# A minibinder on the sheet face of ThiS

An isoleucine near the C-terminus stands out from the small alanines and valines around it on one face of ThiS, a sulfur carrier in thiamine biosynthesis. That face, in the protein from Idiomarina piscisalsi, was the target of a 94-residue minibinder. Binding was never measured: every structure and outcome described here was computed.

Target sequence: MVLFTNGSKPSCQNLQHAQFAEVSMQITVNGKPETVNNSLRLSEFFEHQQINTAAIAVAVNGVVIHRENWHEHRLNHNDSLTVIQAVAGG

Starting binder: PVSRKALERALALMNGDLRQIVVAIVLMYEIVREGPLKKGTFTVNDRFSGSVDADTGKMTITYKGKTVEINLDDLEDDEKFLKAMKRLKKKLEQ

In the starting model, the binder's second helix lay across the target's sheet, with Ala24, Leu27, Met28 and Ile31 gathered around the target's Ile84. The binder's first strand ran beside the target's C-terminal tail, and the loop after it reached the target's Asn30. Each new design was made from the best design so far and compared with it.

## R4E + V22A

R4E + V22A was predicted to strengthen binding, and both replacements were kept. In the binder's first helix, Glu4 packed against the target's Val63 as Arg4 had, while position 22 in the second helix made no steady contact either way. The binder's Val44 gained the target's Ile84, but its Asn45 lost a hydrogen bond to the backbone of the target's Asn30. These small shifts did not clearly explain the gain.

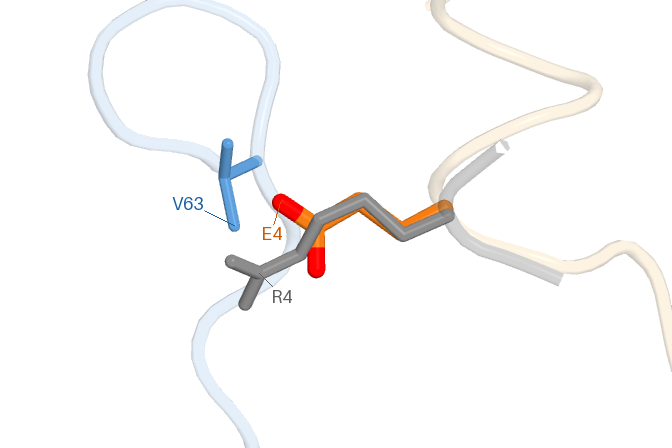
R4E near the target's Val63, with the old side chain in gray, the new one in orange and the target residue in blue. Here and below, any dashes link polar atoms that lie close in one sampled model; the text follows the consensus of the predictions, so the two can differ.

## V26I + L27V

With V26I + L27V, the modelled interface deteriorated sharply. The binder's Leu27 had spanned the target's Ala57, Val58, Ala59, Val64, Thr82 and Ile84, whereas valine reached only Val64 and Ile84. Position 26 lost its faint contact with the target's Val64. A shorter, β-branched residue at 27 probably left the shallow hydrophobic patch underfilled, and a new backbone hydrogen bond from the binder's Thr43 to the target's Gln85 did not compensate.

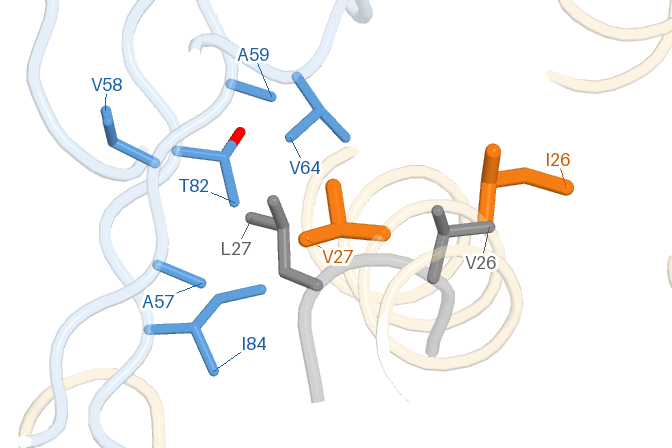
L27V and V26I with the target's Ala57, Val58, Ala59, Val64, Thr82 and Ile84.

## Q20R + V52A

The pair Q20R + V52A improved the modelled interface and was carried forward. In the second helix, Gln20 had hydrogen-bonded to the target's Thr82; arginine only grazed Thr82, Asn30 and Gly31. Position 52, in the second strand, stayed out of contact. The benefit may have been indirect, since the binder's Lys39 now packed on the target's Gly89, and its Asn45 regained the bond to Asn30 and met the target's Lys32.

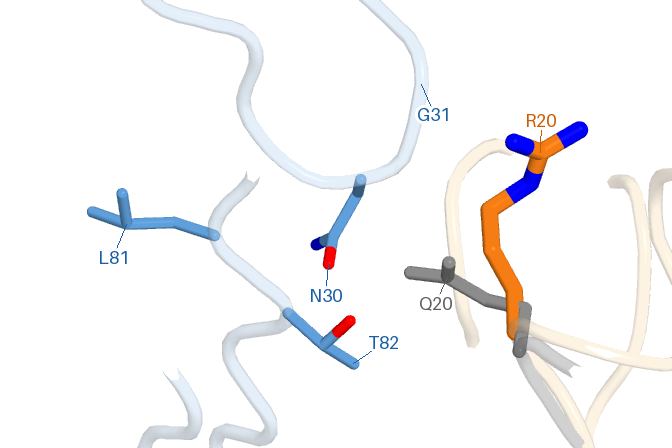
Q20R beside the target's Asn30, Gly31, Leu81 and Thr82.

## L27F + I31V

Predicted binding was much weaker with L27F + I31V. The binder shifted, and Phe27 left the leucine's patch for the target's Ala55, Ile56, Ala57, Ile84 and Ala86, roughly where Ile31 had sat. Val31 kept only Ala86, losing Ala57 and Ile84. The ring may have been too bulky for its original place and moved into room left by the smaller valine.

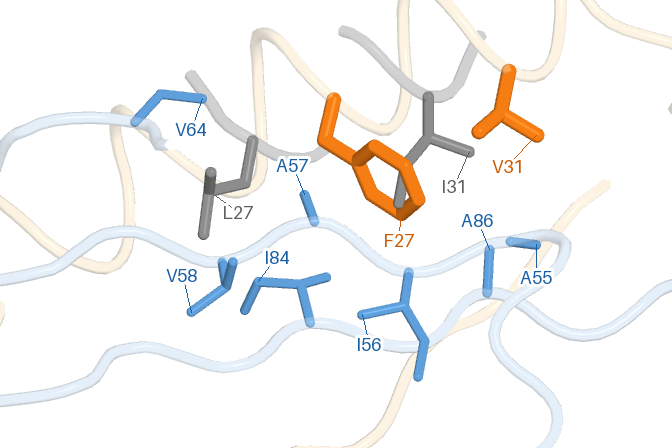
L27F and I31V among the target's Ala55, Ile56, Ala57, Val58, Val64, Ile84 and Ala86.

## R20Q + L27A

R20Q + L27A was predicted to weaken binding greatly. Gln20 recovered its hydrogen bond to the target's Thr82, but Ala27 touched only Ile84, and the binder's Lys39 lost its packing and backbone bond with the target's Gly89. A methyl group cannot cover the surface that leucine buries, making L27A the likelier cause.

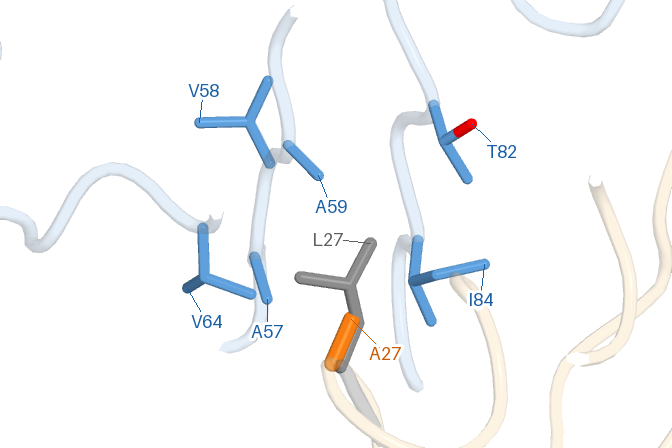
L27A over the target's Ala57, Val58, Ala59, Val64, Thr82 and Ile84.

## G40V + N45D

The modelled interface became far poorer with G40V + N45D. Gly40, in the binder's first strand, had lain lightly against the target's Val87 to Gly89. Valine packed on Ala86, which the binder's Met28 and Leu37 both lost, suggesting crowding. Asp45 gave up the packing on the target's Lys32 and the bond to Asn30's backbone, plausibly because a carboxylate cannot donate a hydrogen bond as an amide can.

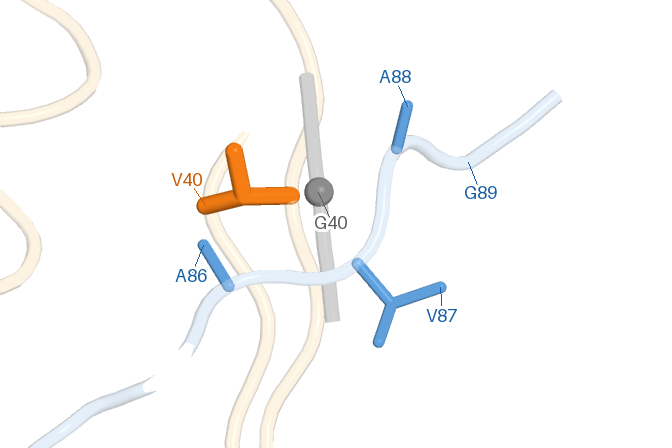
G40V alongside the target's Ala86, Val87, Ala88 and Gly89.

## I31L + K39T + N45Y

Together, I31L + K39T + N45Y weakened predicted binding considerably. Leu31 kept the target's Ala57 and Ile84 and added Ala55 and Ile56, but lost Ala86. At the start of the binder's first strand, Thr39 lacked lysine's packing and backbone bond with the target's Gly89. Tyr45 bonded to the backbone of the target's Gly31 instead of Asn30. A looser hold on the tail may have mattered, but no replacement could be singled out.

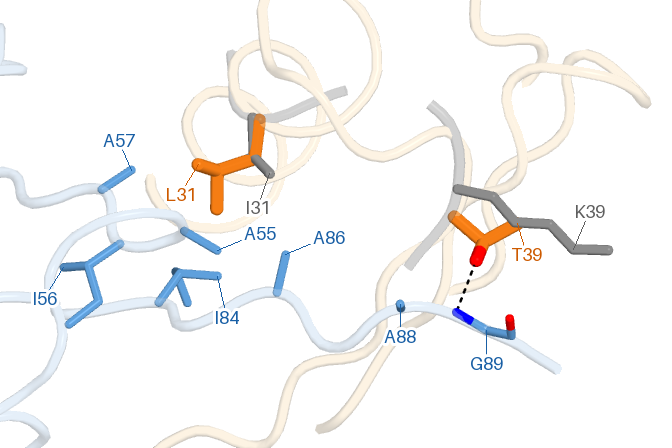
I31L and K39T with the target's Ala55, Ile56, Ala57, Ile84, Ala86, Ala88 and Gly89.

## P1S + P36L + L37V

For P1S + P36L + L37V, the prediction was stronger binding, and all three were retained. In the loop after the second helix, Pro36 had touched the target's Ala54, while Leu37 covered Ala55, Ala86 and Ala88. Now Leu36 took Ala55 and Val37 kept the other two, perhaps a more comfortable division of this nonpolar surface. The binder's N-terminal residue had no steady contact before or after.

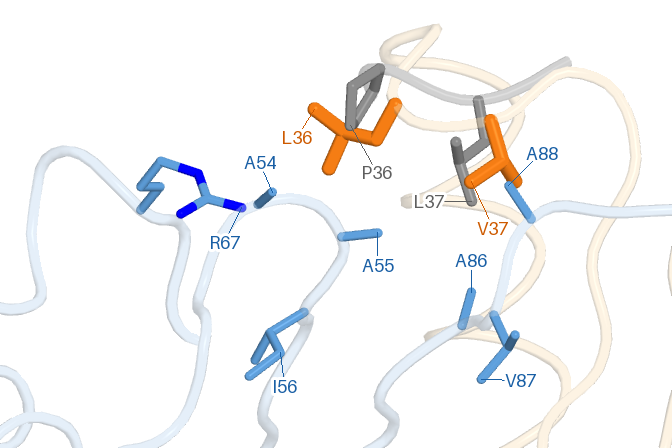
L37V and P36L near the target's Ala54, Ala55, Ile56, Arg67, Ala86, Val87 and Ala88.

## V26S + V44T

V26S + V44T caused a large deterioration in the modelled interface. Ser26 brushed the target's Val64 as valine had, and Thr44, in the first strand, kept the target's Asn30 and added Ile84. The binder's Val37 lost the target's Ala88, but that hardly accounted for the size of the effect. The new hydroxyls may have been poorly suited to nonpolar surroundings.

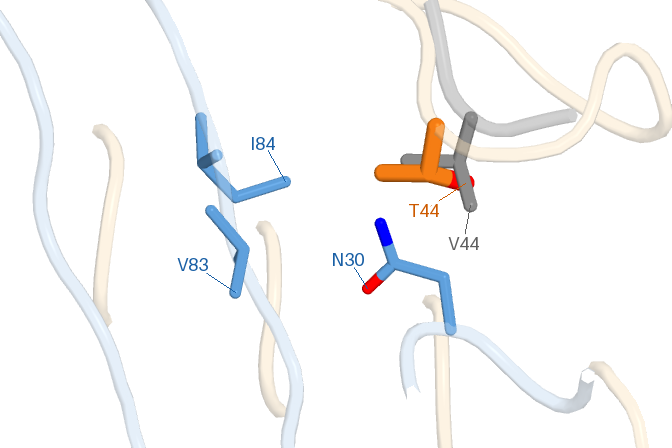
V44T beside the target's Asn30, Val83 and Ile84.

## V26L + I31V + T41K + V44S

Binding was predicted to weaken markedly with V26L + I31V + T41K + V44S. Ile31 had packed on the target's Ile56, Ala57, Ile84 and Ala86; valine, one carbon smaller, merely grazed Ala57. Lys41 lost threonine's backbone hydrogen bond to the target's Val87, Ser44 scarcely reached Asn30, and Leu26 drew away from Val64. Helix and strand appeared to loosen together.

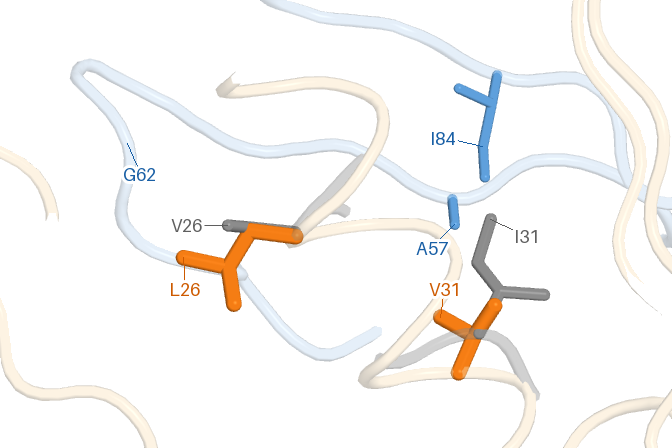
I31V and V26L with the target's Ala57, Gly62 and Ile84, the old binder laid onto the new pose.

## L7M + L27A + T41S

The combination L7M + L27A + T41S left the modelled interface much worse. Met7, in the first helix, packed on the target's Gly62, which leucine had only brushed, and Ser41 preserved the backbone bond to the target's Val87. Ala27 again kept only Ile84 of the leucine's broad patch, strengthening the inference that position 27 needed its bulk.

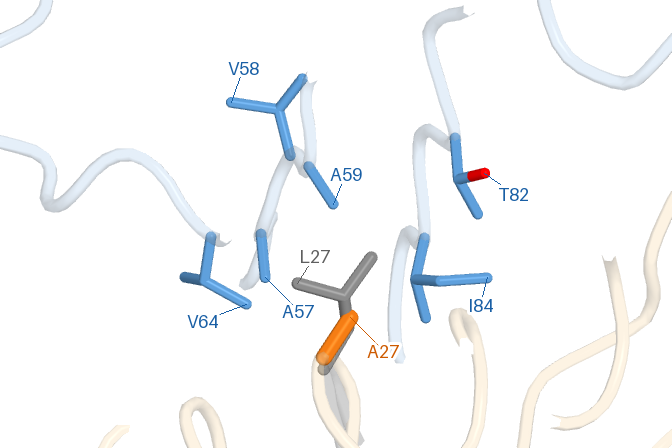
L27A facing the target's Ala57, Val58, Ala59, Val64, Thr82 and Ile84.

## A24N + I31A + E34H

A24N + I31A + E34H greatly weakened predicted binding. The binder could not be placed reliably, so new contacts could not be read. In its second helix, Ala24 and Ile31 had both packed on the target's Ile84, while Glu34 skimmed His66. Adding a polar amide on one side of Ile84 and removing bulk on the other plausibly undermined the hydrophobic core.

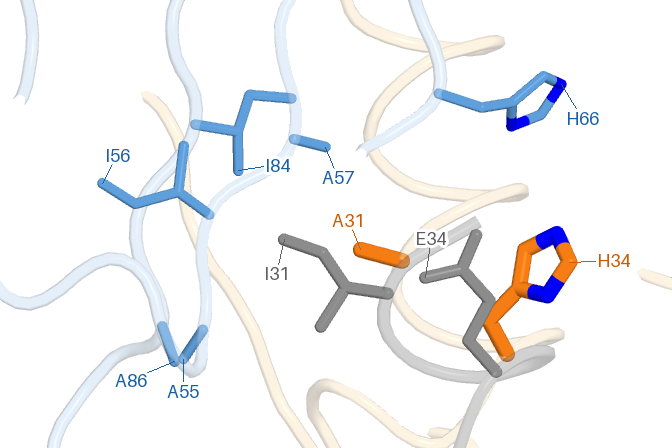
I31A and E34H with the target's Ala55, Ile56, Ala57, His66, Ile84 and Ala86.

## V23A + E34K + G40K

With V23A + E34K + G40K, predicted binding fell steeply. The model gave no dependable binding mode. Previously, the binder's Val23 had packed on the target's Thr82, Glu34 had grazed His66, and Gly40 had lain beside the tail. Lysine at 40, like valine earlier, may have been too large, though the other replacements could also have contributed.

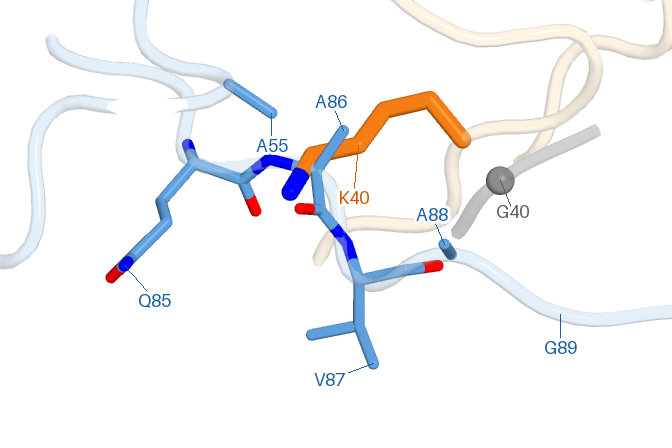
G40K near the target's Ala55 and Gln85 to Gly89, the variant laid onto the earlier design's pose.

## V26K + I31D + V37Y + N45V

The modelled interface deteriorated severely under V26K + I31D + V37Y + N45V. The binder's position became uncertain, leaving only the old contacts as a guide. Asp31 put a charge where isoleucine had covered nonpolar surface, and Val45 lacked the amide that had probably bonded to the target's Asn30. Lys26 and Tyr37 replaced compact valines near the target's Val64 and Ala88, respectively. Any of these could have hurt.

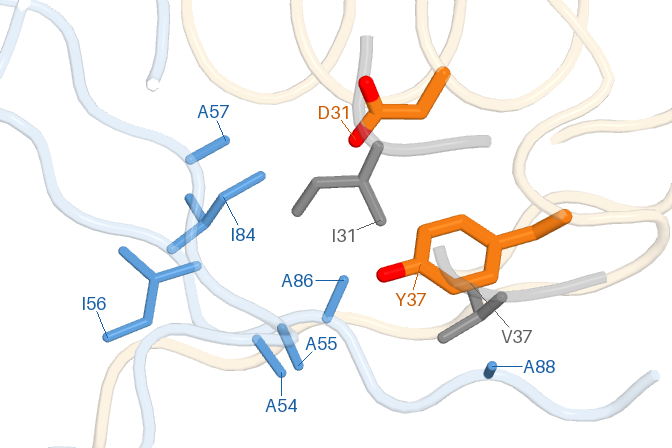
I31D and V37Y with the target's Ala54 to Ala57, Ile84, Ala86 and Ala88.

## Y29H + E30V + V32L + K58I

Y29H + E30V + V32L + K58I was predicted to strengthen binding and was adopted. In the second helix, Val30 packed on the target's His66, which glutamate had hardly reached, while the binder's Val37 lost the target's Ala86. Positions 29 and 32 in that helix and 58 in the third strand remained out of steady contact. Nonpolar packing against the histidine ring may have helped, though E30V was never tested alone.

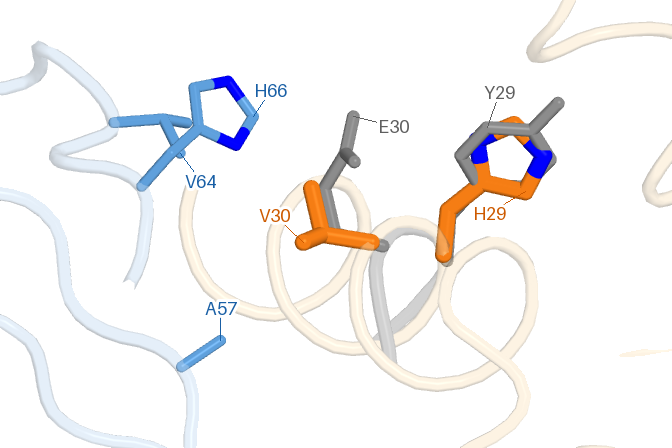
E30V and Y29H near the target's Ala57, Val64 and His66.

## A24P + V44T

Predicted binding weakened with A24P + V44T. Pro24 kept the target's Ile84 and added Thr82, but proline lacks the amide hydrogen that a helix normally uses. Thr44 only skimmed the target's Asn30 and Ile84, and the binder's Arg20 and Asn45 lost their hold on Asn30. Helix strain or this loosened edge could have been responsible.

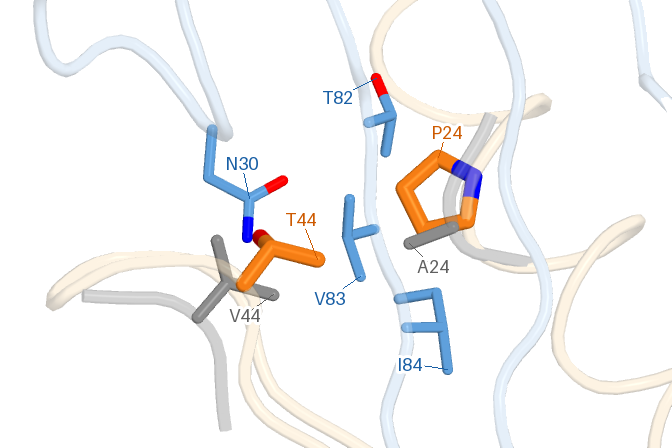
A24P and V44T with the target's Asn30, Thr82, Val83 and Ile84.

## What ThiS asks of a binder

The best design combined R4E + V22A, Q20R + V52A, P1S + P36L + L37V and Y29H + E30V + V32L + K58I. Its interface was confidently modelled, and its predicted binding was far stronger than at the start.

Final binder: SVSEKALERALALMNGDLRRIAVAIVLMHVILREGLVKKGTFTVNDRFSGSADADTGIMTITYKGKTVEINLDDLEDDEKFLKAMKRLKKKLEQ

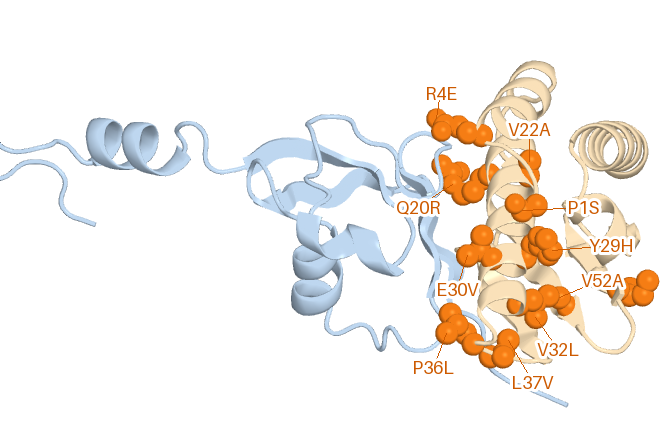
The final complex, with the target in pale blue, the binder in pale orange and side chains that differ from the start as orange spheres.

Because replacements always came in groups, preferences at single positions remained inferences. The predictions favored an aliphatic core on the binder's second helix: Leu27 over the target's Ala57 to Ala59, Val64, Thr82 and Ile84, and Ile31 over Ala55 to Ala57, Ile84 and Ala86. The binder's Val23, Ala24, Met28 and Phe42 flanked this core, and nonpolar residues at 30, 36 and 37 extended it to the target's His66, Ala55 and Ala88.

At the edges, the predictions favored backbone hydrogen bonds from the binder's Lys39 and Thr41 to the target's Gly89 and Val87, with glycine between them. Near the target's Asn30, they favored Arg20, a nonpolar Val44 and the amide of Asn45. They disfavored designs that shrank or reshaped positions 27 and 31, put a charge in the core, added bulk at 40, made 44 polar or placed proline at 24.